# Nanobody substitutions against a SnoaL-like polyketide cyclase

The target is a SnoaL-like polyketide cyclase from Pseudomonadota.

Target sequence: MSDNANIQLARRWFEDVWNRRHDATVHELLHAEAVGHLEGADVHGVNEFLAARAALLGAFPDLRVTLESVIGQGDDVVVRWSATATHRGADLGLAPSNRAVGFRGISWFRFADGRIVEGWDAWNQGGLLASLQAVA

Starting nanobody, numbered sequentially along the chain: DVQLVESGGGLVQPGGSLRLSCAASGDILRIVNAGWYRQAPGKQRELVATIGFFNRINYADSVKGRFTISRDNAKNTVYLQMNSLRPEDTAVYYCNAGVLTDTGEKENYWGQGTLVTVSS

Predicted starting complex, target first:
Amino acid sequence: MSDNANIQLARRWFEDVWNRRHDATVHELLHAEAVGHLEGADVHGVNEFLAARAALLGAFPDLRVTLESVIGQGDDVVVRWSATATHRGADLGLAPSNRAVGFRGISWFRFADGRIVEGWDAWNQGGLLASLQAVA
Amino acid sequence: DVQLVESGGGLVQPGGSLRLSCAASGDILRIVNAGWYRQAPGKQRELVATIGFFNRINYADSVKGRFTISRDNAKNTVYLQMNSLRPEDTAVYYCNAGVLTDTGEKENYWGQGTLVTVSS
């Protein structure tokens, strides 16, 4: 039996935080001392997460995430997702290429008391950025 | 309000070293990205080095192997270590940073610059 409550919180996280940019949901769902193991950096707490999101959305202001599959057991939820975007900003250290891009990944969430306490992202950020740099 | 203040410039002989600092102060939660730029008299401002939130670093070809950009997130400070300095490195060095302000907005700022003079 999957933990429906945690699965719904993970779905809400992506929709509100990444697709709608709804900051109140970050404060509601992210534990104040949560640790995010993002591609390329660990982030600690709400302010570091918001800074990481600002960097990604600065580079990809039209980022849209689609959830392909969501699986949960106990305190853990795993999400397989895909994303589309256009590279319009320099926030990740590359001059804007204006290229449409797609990428995909897996995110693992650990919950405690209805809040995310730890998360792990796996996606090929390095490969995406290298391909954008080669075209510029 | 937010300010970027550069420091560490000065006069140095060719082959010498300087370390520039760019400290962000004010209503700031975090530096998101940063870079160093320079402008010699009569020339356009040019990129020297950048560092992104995920630590992706880029250098101008003219400084690769001699300059190192780094940051200290706890101090909201970005550094440029300049080694093996040459007369052509003489310029005013400017810091640019994208910062997350305490209102949750990302905004870009420039410092006022610090002069580096490399001459024998």

Every structure and every effect on binding described here is computed, not measured.

## The CDR2 phenylalanines and the surrounding loops

The first step changes the nanobody from F to E at position 54 and L to Y at position 100, and the modelled interface deteriorates sharply. Originally, F54 in CDR2 lies among target L38, G40, A41, A52, L56 and L92, while L100 in CDR3 meets target L50 and A51. The variant cannot be placed reliably. A carboxylate probably suits this nonpolar pocket poorly, although the tyrosine may also contribute. The starting design remains the template, the best design so far, on which each step builds.

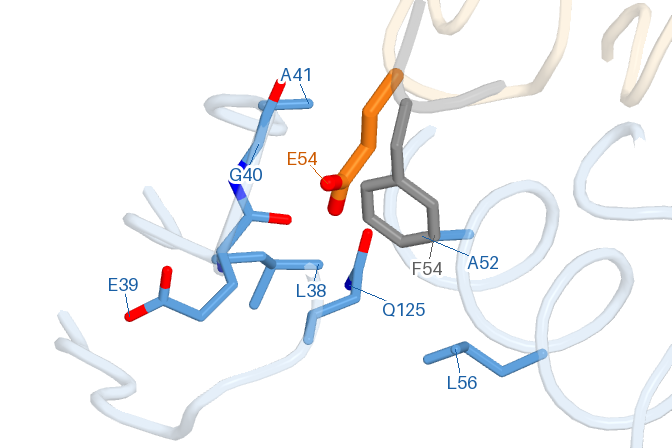
F to E at position 54, overlaid on the template's pose, with the old side chain gray, the new one orange and target residues including L38, A41 and L56 blue. The close-ups each come from a single predicted structure, whose polar contacts are dashed; only those that persist from model to model count as bonds in the text.

With L to S at position 29 and N to I at position 33, the modelled interface again deteriorates greatly. In the template's CDR1, L29 rests against target N47 and N33 grazes target D91. No dependable pose emerges, and these modest contacts do not explain so large a loss.

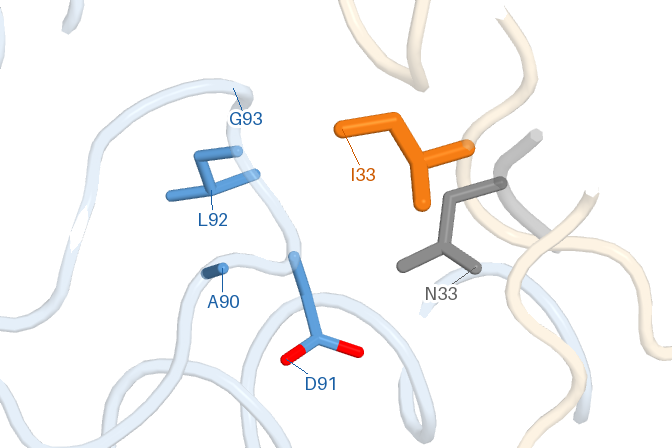
N to I at position 33, beside target A90, D91, L92 and G93.

Substituting G to R at position 52 and F to L at position 53 causes a large deterioration, leaving the binding mode uncertain. The template's F53 covers target V43, A51, A52 and A55, and its G52 just reaches target D91. Leucine may cover less of that surface, and arginine may not fit where glycine sits.

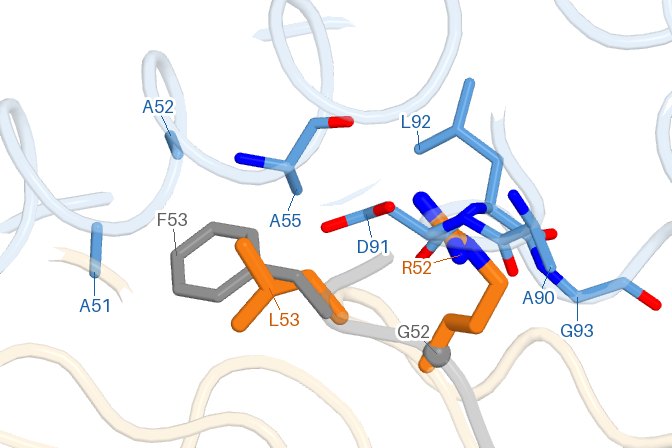
G to R at position 52 and F to L at position 53, overlaid on the template's pose near target A51, A52, A55 and D91.

The modelled interface deteriorates severely under V to L at position 32 and F to E at position 54. Binder V32 normally sits against target A51, A54 and A55, but the variant has no convincing placement. Glutamate, shared with the first step, is a plausible cause, though it is never tested alone.

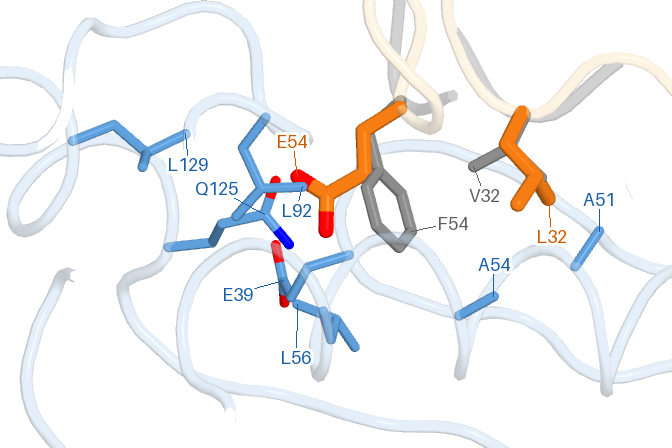
V to L at position 32 and F to E at position 54, overlaid on the template's pose near target A51, A54, L56 and L92.

## CDR3 at the edge of the site

Pairing N to H at position 33 with K to F at position 106 brings a steep deterioration, with no trustworthy pose. The template's K106 lies against target A54 and forms a salt bridge with target D91, which binder N33 also brushes. Phenylalanine cannot supply that charge pairing, which may account for part of the loss.

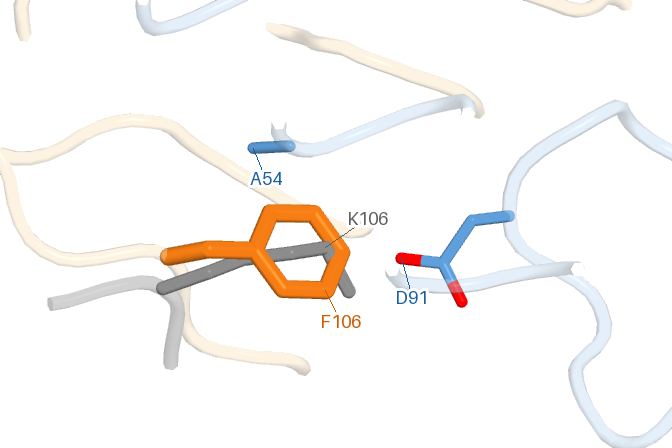
K to F at position 106, with target A54 and D91.

G to S at position 104 leaves the modelled interface essentially unchanged. Glycine has no steady partner, and serine only skims target D23 and L50. Binder R30 loses its salt bridge to target E48, and binder F54 its contact with target A52, at little apparent net cost. The substitution is not kept.

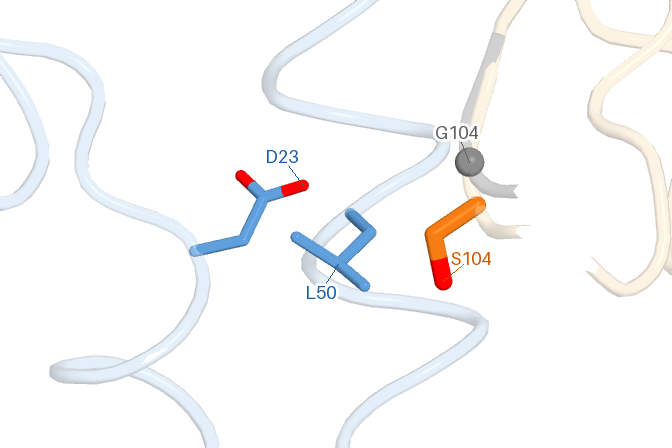
G to S at position 104, near target D23 and L50.

## CDR2 and the target's leucines

The next step combines R to I at position 56 with T to D at position 103, and the modelled interface improves. Binder R56 touches target L129 and hydrogen-bonds to target Q133; isoleucine gives up that bond and nestles against target L94 and L129. Binder N33 now presses on target D91, and binder T50 hydrogen-bonds to the backbone of target G93. Position 103 makes no steady contact either way, so a better nonpolar fit at 56 is the likelier, though unproven, explanation. Both substitutions enter the template.

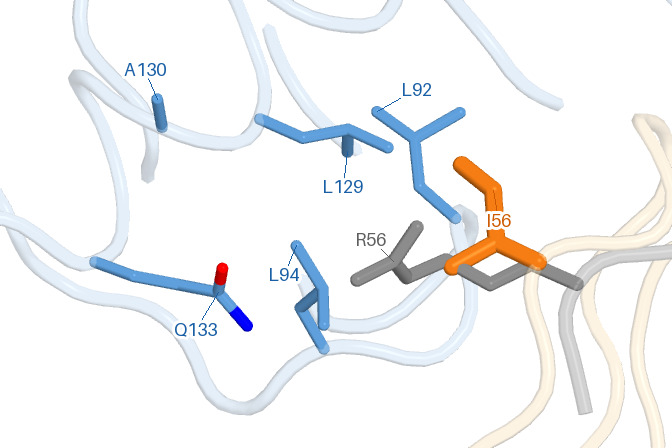
R to I at position 56, among target L94, L129 and Q133.

I to G at position 28 and I to V at position 56 improve the modelled interface further. Valine keeps the leucine contacts and adds target G93, while G28 grazes target N47, which I28 does not steadily reach. Binder R30 gains packing with target N47 and E48, and binder F53 with target A41. Binder L29 leaves target N47, and the recent gains at binder N33 and T50 lapse. This suggests a small resettling that cannot be assigned to either substitution, and both are carried forward.

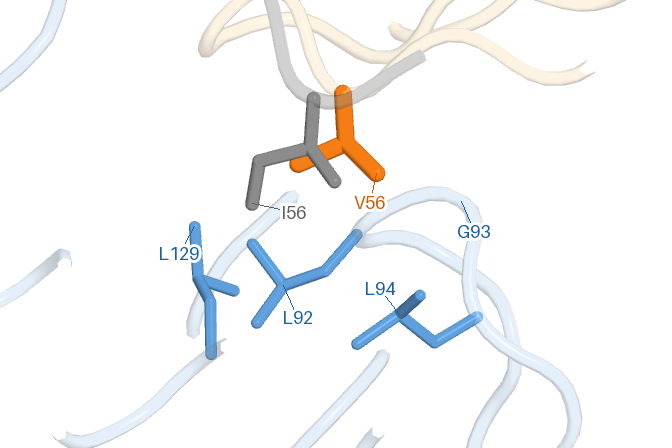
I to V at position 56, with target G93, L94 and L129.

After V to T at position 32 and F to H at position 54, the modelled interface deteriorates drastically, and no reliable pose remains. Both substitutions add polarity where the template meets nonpolar target residues, including A51 and A55 under binder V32, and L38, L56 and L92 around binder F54. Burying polar groups there is probably costly.

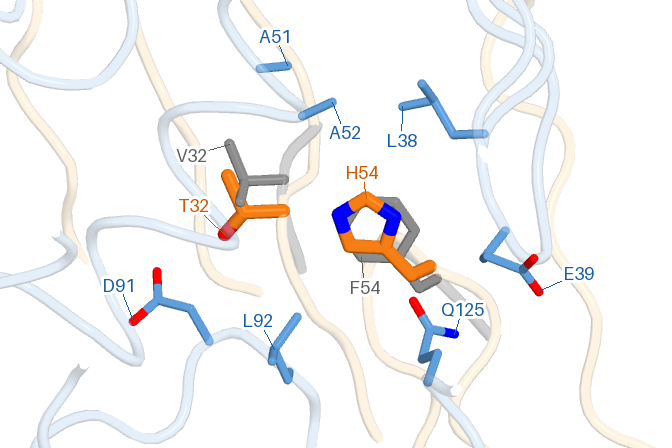
V to T at position 32 and F to H at position 54, near target L38, A51, A52 and L92.

V to Y at position 56 with L to G at position 100 produces a large deterioration. Tyrosine keeps target L129, trades target G93 and L94 for L92, and hydrogen-bonds to target Q125. Glycine loses all of leucine's packing on target L50, A51 and A54. The new bond apparently cannot offset the lost nonpolar contact.

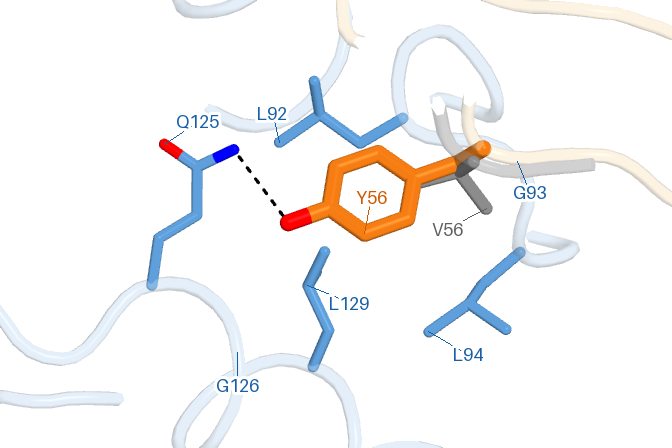
V to Y at position 56, with target L92, L94, Q125 and L129.

The substitutions R to K at position 30 and F to L at position 54 make the modelled interface deteriorate sharply, with no credible placement. The template's R30 lies along target N47, E48 and A51, and its F54 occupies the leucine-lined pocket. Charge and hydrophobicity are preserved, so side-chain shape probably matters at one or both sites.

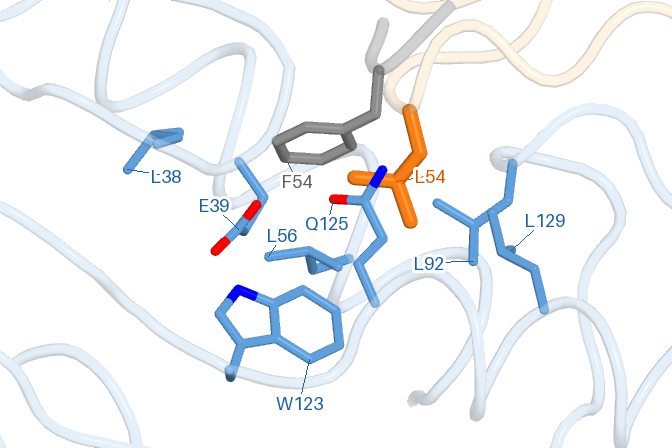
F to L at position 54, among target L38, L56 and L92.

## The target loop around D91

G to R at position 98, made alone, improves the modelled interface. Glycine has no steady contact, whereas arginine reaches from CDR3 to pack against target D91 and form a salt bridge. Binder V32 moves from target A51 to D91, binder N33 hydrogen-bonds to that aspartate's backbone, and binder R30 shifts from target E48 to L50. The added positive charge plausibly anchors the acidic residue, and R98 joins the template.

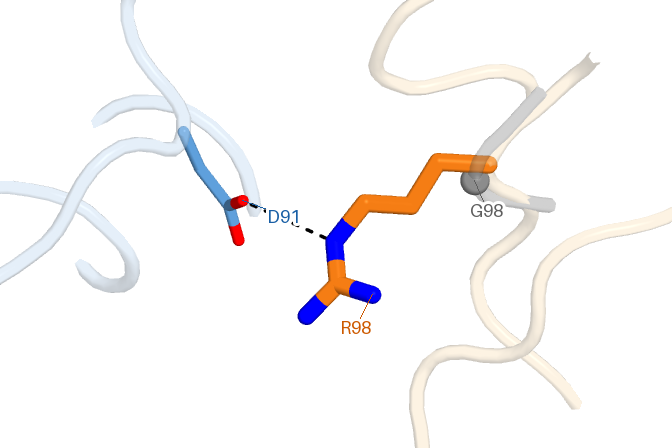
G to R at position 98, with target D91.

The modelled interface deteriorates with N to V at position 33. Valine packs against target D91, but asparagine's hydrogen bond to its backbone disappears, as does the contact between binder V56 and target G93. Nonpolar contact seems a poor replacement for that bond.

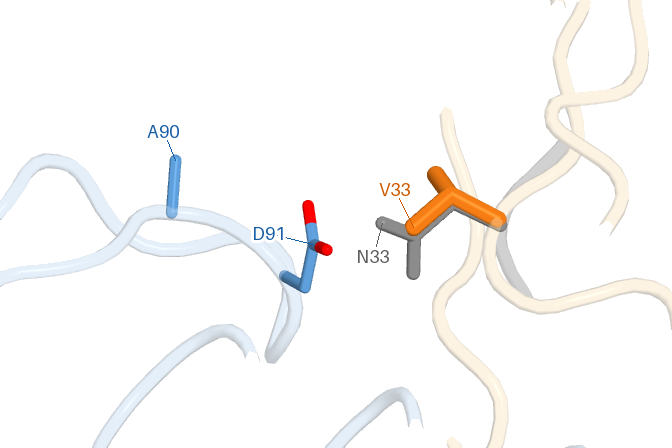
N to V at position 33, beside target A90 and D91.

Combining N to V at position 33 with N to D at position 108 also gives a deterioration. Valine loses the hydrogen bond and only brushes target D91 and G93, while position 108 has no steady contact before or after. Binder R30 comes away from target L50 and A51, and binder V56 from target G93. The aspartate evidently does not compensate.

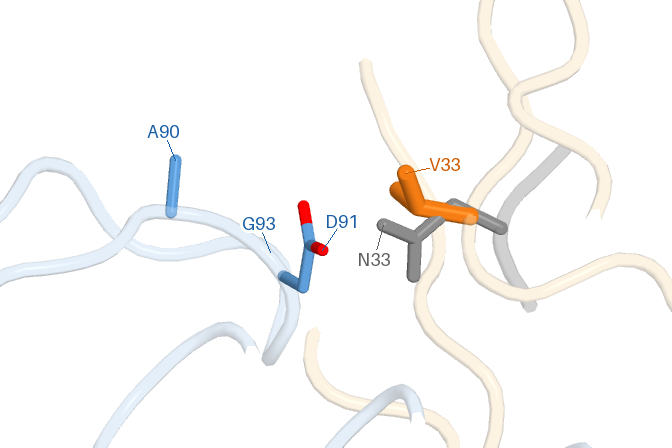
N to V at position 33, with target A90, D91 and G93.

When N to V at position 33 accompanies N to G at position 55, the deterioration is large. Valine again only grazes target D91, and glycine drops a faint contact with target G40. Comparison with valine alone implicates position 55 in the extra loss. So light a contact hardly explains it, but glycine might loosen CDR2.

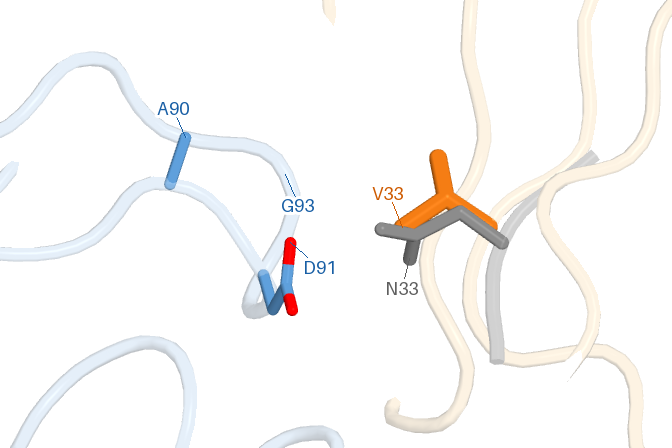
N to V at position 33, shown against target A90, D91 and G93.

R to N at position 98 and L to I at position 100 cause the modelled interface to deteriorate. Asparagine just reaches target D91, without a salt bridge, and isoleucine keeps target A54 but swaps L50 for A51. Binder V32 returns from target D91 to A51, while binder R30 leaves target L50 and A51 to regain its salt bridge with E48. That pairing does not appear to repay the losses.

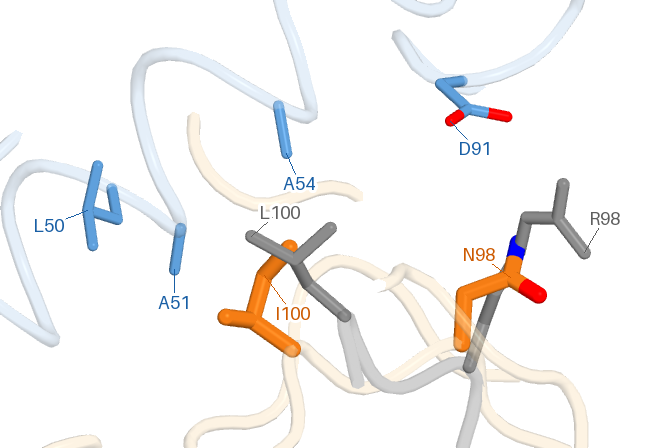
R to N at position 98 and L to I at position 100, with target L50, A51, A54 and D91.

With F to K at position 53 and N to S at position 58, the modelled interface deteriorates severely and the pose becomes uncertain. The template's F53 covers target A41, V43, A51 and A52, and its N58 hydrogen-bonds to the backbone of target G93. Lysine would bring charge to a nonpolar patch, and serine may be too short for the bond.

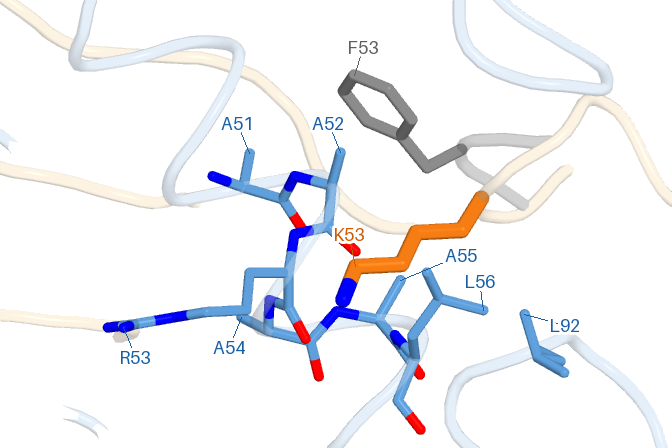
F to K at position 53, overlaid on the template's pose near target A51, A52 and A55.

## The interface as a whole

The best design carries G28, V56, R98 and D103, and its modelled interface is confidently placed and greatly improved over the start.

Final sequence: DVQLVESGGGLVQPGGSLRLSCAASGDGLRIVNAGWYRQAPGKQRELVATIGFFNVINYADSVKGRFTISRDNAKNTVYLQMNSLRPEDTAVYYCNARVLTDDGEKENYWGQGTLVTVSS

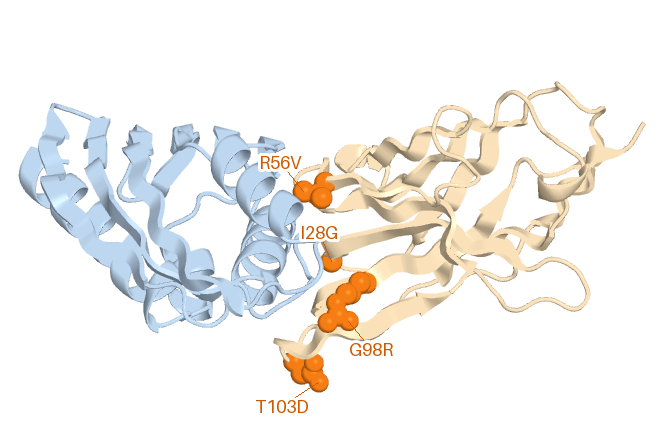
The final complex, with the target pale blue, the binder pale orange and side chains that differ from the start as orange spheres.

The predictions favor a nonpolar core. Binder F53 covers target A41, V43, A51 and A52, and binder F54 sits among target L38, L56 and L92. Aliphatic side chains support these rings: binder V32 and L100 against target L50, A54 and A55, and a compact valine at 56 against target G93, L94 and L129.

At the neighbouring target loop, they favor polar partners: positive charges at binder positions 98 and 106 for target D91, and asparagines at 33 and 58 for the backbones of target D91 and G93.

They disfavor valine at binder position 33, especially with glycine at 55. On the less direct evidence of paired substitutions, they also argue against charged, polar or smaller replacements for the phenylalanines, against stripping the side chain from position 100, and against removing either positive charge beside target D91.